Designing a minibinder for the loops of a metal-dependent hydrolase

Flexible loops rich in lysine and glutamate pose a chemical problem: their charged groups are comfortable in water, and a binder must repay the cost of displacing it. Such loops, mixed with prolines and a few aliphatic residues, form this site on a Sphingobacteriaceae metal-dependent hydrolase of the endonuclease/exonuclease/phosphatase family.

Target sequence: MKKHFFSYLTCFLFCCFSSTVSAQRIKILSYNIHHANPPSEKGHVINLDTIAAIIKKTNADLVGLQEIDVNLGRSKNVDQAKKLAELTGMHYFFSKGINLDKGEYGTVILSKYPIIRSERFELPSPVKSELRSLAVIEVKIKGKTIKFANTHLDLNEENRLEQCAFILDKFKNDKGLVVFVGDLNAEPEEAPIKNLTQVFTKSQIPNGLTIPEVNPKKEIDFIMVNKPRQYKFEHHQVLKETYASDHRPVYVEIVGK

The starting binder, a helical protein of 86 residues: GIEEIFDELDKDSQKFVILMNKLADELQTALDNVEIDKLIPLLEELEKEYKPHNAAGKVDQIVMDYFFDIVEKKKKEVYEKIFENL

Modelled complex:
């Protein structure tokens, strides 16, 4: 009786140990939130609670948000980066694009995990335009250091090409996992996106269109990784969210091979 | 184009076409005349009319697709014109 019990316990512990080593799974969300101004609302309605609820429902580990207002009159002088972090219970890093009026406008990263390092890079704009930034954080998830990068690229194609070249140069020799997300303002067949495939592999599905939120026509929001031999994409979804923003959220799971 | 199918559209779609053409034409006039101070307000007016109609889903989808392309093109042209004149 004791010998058979010890045998079952050893087998059970061995099975549990093998099961826990099998895969790392990282839940990624990218979402252009249009400063939390829902498209169907006329005037300056701001709805951060709906944005936060969407984020929480995905249970995402790492979130890249674009079009974030900090202390702007049009969004009722709220620090949207800080408020979304509070509403979701996540760590955050705000990456300024521009100063605007008495506030700021840019992007934010949200993370379930403590942010070990964070850095903002100003992106090149050879043609005069709204200044853009690249945000990069480092987090440790289940003992692995991961870089997560978020951006919102320029409306001008020449600028987008130079911005993508900057991003490629930043990560071309990176030996760790880099997850890169954002609103790239370009479709999969355009040169900016094609050029990024020198370093990154994009997650994709046959009908991955992201704008407009109702009957979408274009895919301009992406989730990418630099390590396609070591990681795969699962459960790529463009969420059918039609109220909260004029973009749809993009959700992907990144899984260790 | 849209003009060729206008009489076949329902009344909601016809009203939308008329309003969107008016707003797009006003914006084009400001672009042509280099009226920099008017460009952002006129673009916002165009977007604020487009977005609620797209969200409501009552306008014919052929019309919504046509004006999606127009609004995106005008947005690009406005920002190009503004930054050329800094």

All structures and binding outcomes here are predictions, with no measurements behind them. Each round tests one swap in the binder against the baseline, the best design so far.

Round 1. K48->Y changes helix 3 of the starting design, which has no reliably modelled binding position and so no contacts to assign to K48. Predicted affinity is much higher, and this becomes the baseline. Y48 rests against the target's K42. A ring can lie along a lysine's hydrocarbon stem, and removing a positive charge may also ease repulsion.

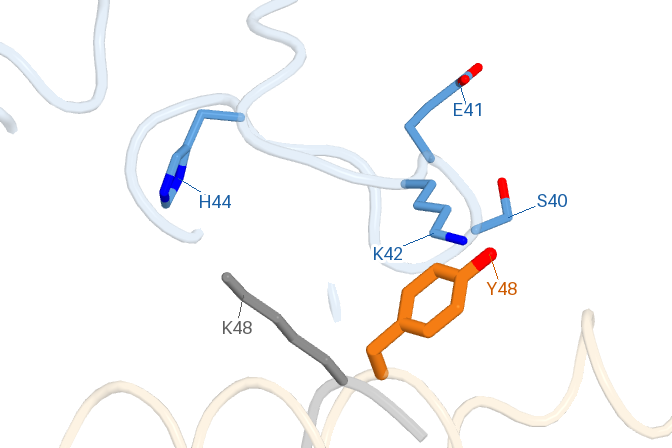
K48->Y beside target S40, E41, K42 and H44, with the old side chain gray, the new one orange and target residues blue. In every panel, a dashed line is a polar contact in that particular model; the text follows the consensus of the predictions, so the two can differ.

Round 2. D69->Y replaces a helix 4 aspartate that forms a salt bridge with target K217. The swap is predicted to diminish binding and is dropped. Y69 leans on target K218, and the binder's D65 takes over the bridge to K217, but Y48 loses K42. The new packing apparently fails to compensate for this rearrangement.

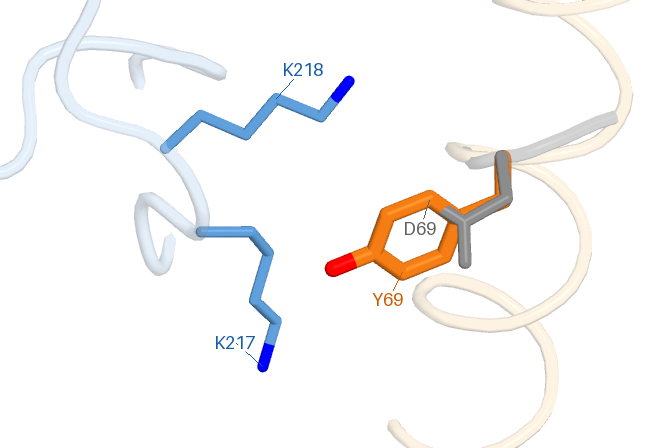
D69->Y with target K217 and K218.

Round 3. P52->A alters a helix 3 proline that makes no consistent contact with the target. Predicted affinity is much lower, so proline stays. The variant can no longer be placed on the target with confidence, a result the contacts do not explain.

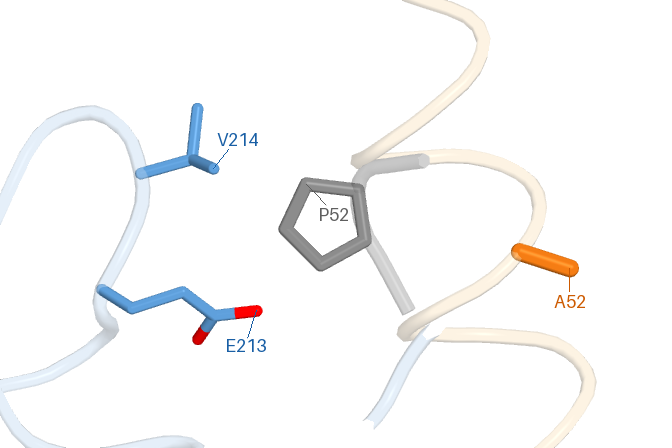
P52->A, laid onto the earlier design's pose, near target E213 and V214.

Round 4. K51->Y exchanges a helix 3 lysine lying against target P39. This is predicted to boost binding greatly, and the baseline now carries Y48 and Y51. The new tyrosine keeps P39 and reaches target E213 and D246. Elsewhere, binder N54 packs against target V214 and hydrogen-bonds to its backbone, while binder Y79 meets target L155. A ring suits proline's nonpolar surface, and a hydroxyl is compatible with nearby acids, so tyrosine probably helps seat the whole binder.

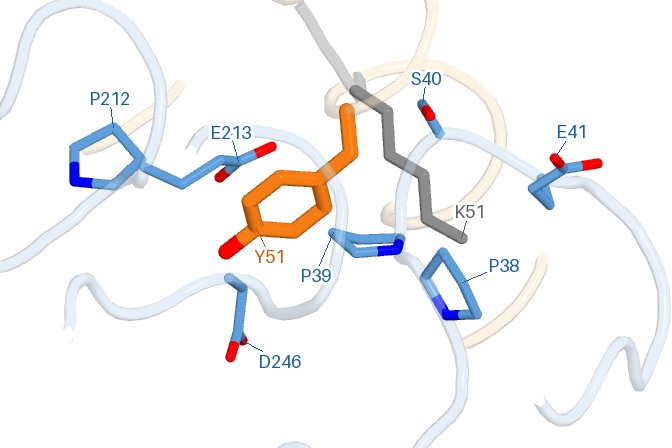
K51->Y among target P39, P212, E213 and D246.

Round 5. F68->Y adds a hydroxyl to a helix 4 ring nestled among target I211, P212, K217 and K218. Predicted affinity falls sharply, and F68 is retained. Y68 keeps the first three contacts but loses K218. The hydroxyl may crowd this niche or shed water without finding a hydrogen-bond partner.

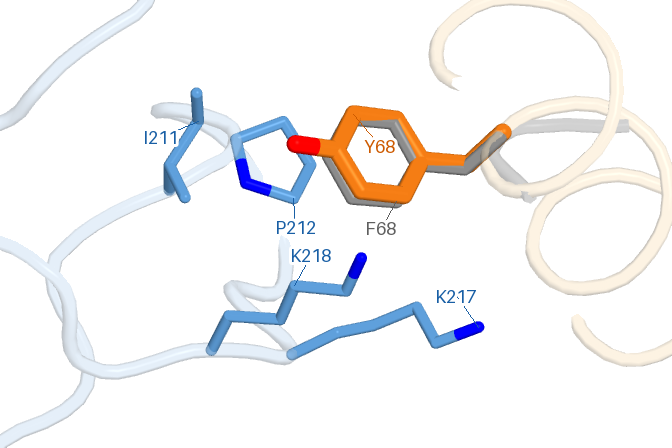
F68->Y with target I211, P212, K217 and K218.

Round 6. P52->K revisits the proline, which in the current baseline sits against target S40. Predicted affinity is higher, and K52 joins the baseline. The lysine only grazes S40, but binder Y48 now also covers target S40 and E41, suggesting an indirect benefit. Simply removing proline is an incomplete explanation, since alanine fared badly, although that was before Y51 was present.

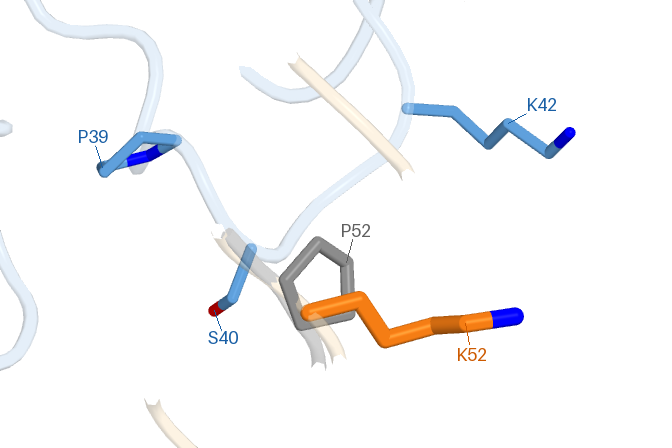
P52->K near target P39, S40 and K42.

Round 7. Y48->T shrinks the residue spanning target S40, E41 and K42. With predicted affinity lower, the baseline keeps its tyrosine. T48 only brushes target P39 and E41. A short, branched side chain seems unable to cover this loop as the ring does.

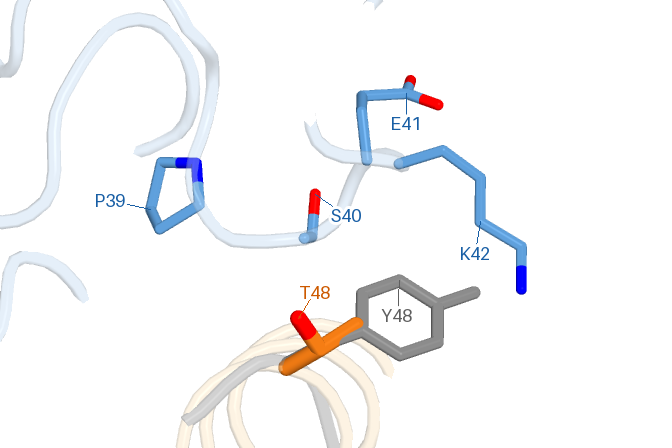
Y48->T along the target loop from P39 to K42.

Round 8. Y51->R puts a positive charge where the ring contacts target P39, E213 and D246. The swap is predicted to diminish binding severely and is discarded. R51 keeps P39, hydrogen-bonds to target H34 and forms a salt bridge with D246, but it gives up E213, and Y48 loses S40. As with the original lysine, a flexible cation appears to fit less well than tyrosine, even with an acid to pair with.

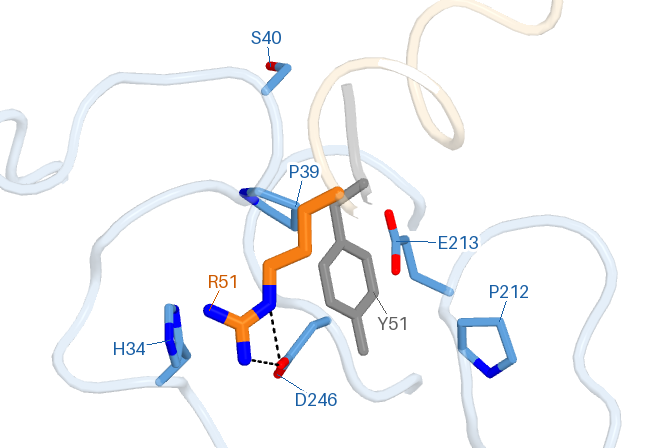
R51 replacing Y51 (Y51->R) near target H34, P39, E213 and D246.

Round 9. Y79->W enlarges a helix 4 ring that rests on target L155. Predicted affinity is essentially unchanged, and Y79 remains. Tryptophan makes only glancing contact with L155, so its extra surface probably goes unused.

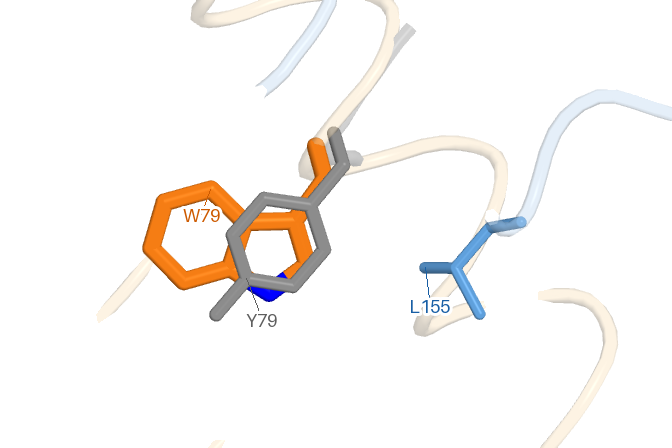
Y79->W beside target L155.

Round 10. Y51->W tries a larger ring in place of the tyrosine touching target P39, E213 and D246. Predicted affinity is much lower, leaving the baseline as it was. W51 keeps all three partners and adds target I211 and P212, yet binder N54 no longer packs against V214. The bulk may nudge the helix out of place: touching more residues need not mean fitting better.

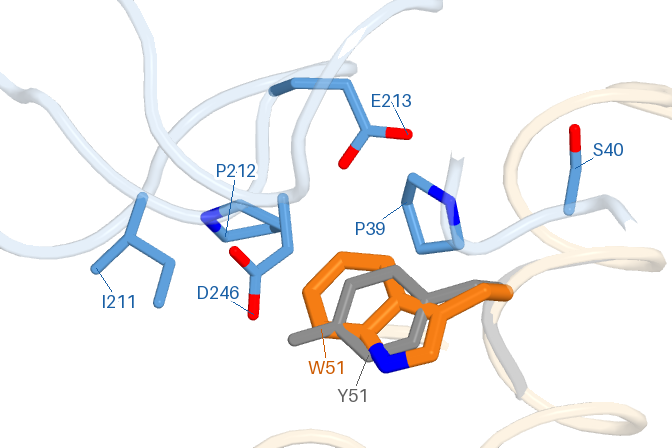
Y51->W with target P39, I211, P212, E213 and D246.

Round 11. F83->I replaces a ring late in helix 4 that lies across target K128, S129 and E130. A large drop in binding is predicted, so F83 stays. I83 still meets K128 and S129 and gains a backbone hydrogen bond to K128, but loses E130. Hydrophobicity alone seems insufficient here; the ring's reach and flat face likely matter.

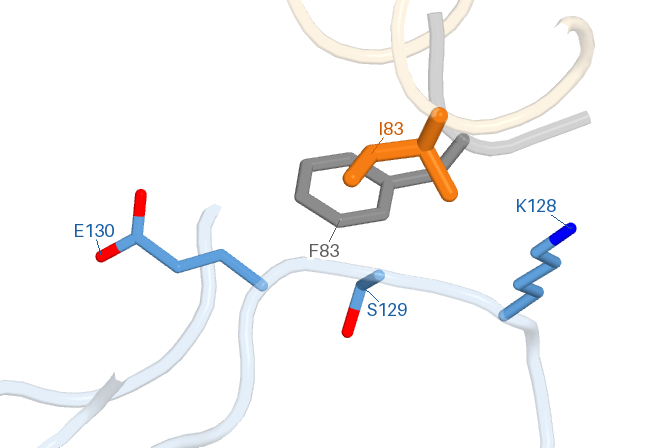
F83->I against target K128, S129 and E130.

Round 12. L86->F changes the binder's last residue, a loop position that just skims target K128. Predicted affinity holds about level, and the swap is not adopted. F86 finds no lasting contact, suggesting that this end contributes little with either side chain.

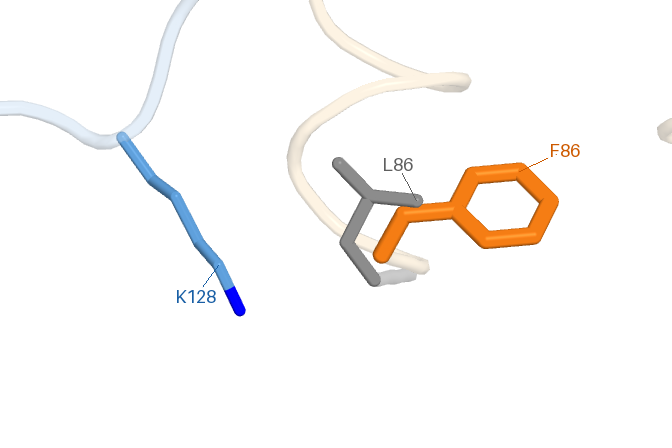
L86->F near target K128.

Round 13. D65->Q neutralizes a helix 4 residue that packs against target K217 and makes a backbone hydrogen bond to it. The swap is predicted to leave binding much the same, and D65 is kept. Q65 preserves the packing, but that hydrogen bond and the D69 salt bridge disappear. Meanwhile, binder Q61 hydrogen-bonds to K217 and Y51 gains target P212. These gains and losses plausibly cancel.

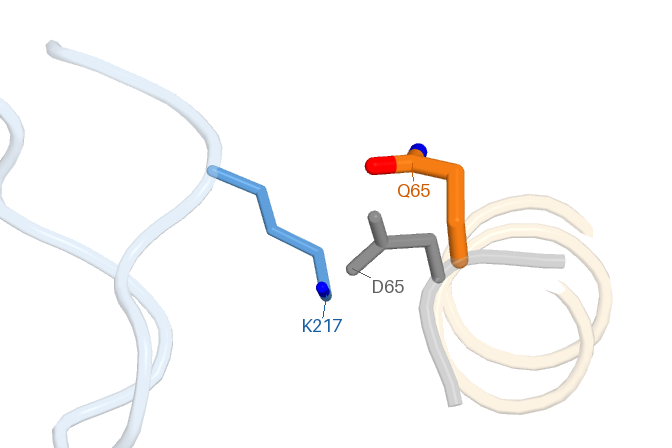
D65->Q beside target K217.

Round 14. A55->P alters a helix 3 alanine in light contact with target S40 and V214. Predicted affinity is far lower, and the swap is rejected. P55 touches the same residues just as lightly, but neighboring N54 loses its hydrogen bond to the V214 backbone. Proline lacks a backbone NH and may distort the helix where N54 needs precise placement.

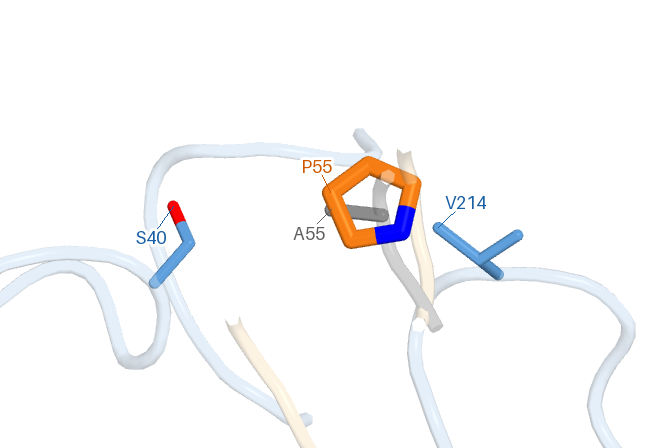
A55->P with target S40 and V214.

The best design overall comes from round 6. It carries K48->Y, K51->Y and P52->K, and has a confidently modelled interface and much higher predicted affinity than the start.

Final sequence: GIEEIFDELDKDSQKFVILMNKLADELQTALDNVEIDKLIPLLEELEYEYYKHNAAGKVDQIVMDYFFDIVEKKKKEVYEKIFENL

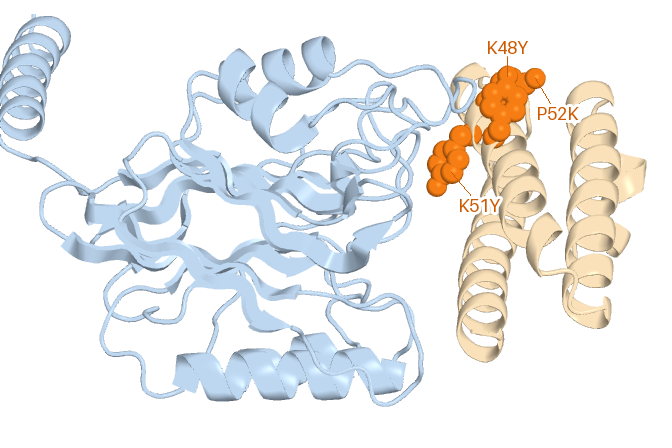
The final complex, with the target pale blue, the binder pale orange and side chains that differ from the start as orange spheres.

The predictions favor aromatic rings of the appropriate size laid against this target's loops. On binder helix 3, that means tyrosine at 48, over target S40 to K42, and at 51, against P39, E213 and D246, with lysine preferred at 52. On helix 4, it means phenylalanine at 68, beside target I211, P212, K217 and K218, and at 83, across K128 to E130. Position 79, facing L155, accepts tyrosine or tryptophan.

Polar contacts complete the modelled interface: binder N54 bonds to the target's V214 backbone, Q61 to N215, and D65 and D69 engage K217. N54 and Q61 were never swapped, so their importance is untested, while 65 tolerates glutamine and 86 phenylalanine. The predictions argue against threonine at 48, a cation or larger ring at 51, alanine at 52, proline at 55, tyrosine at 68 or 69, and isoleucine at 83.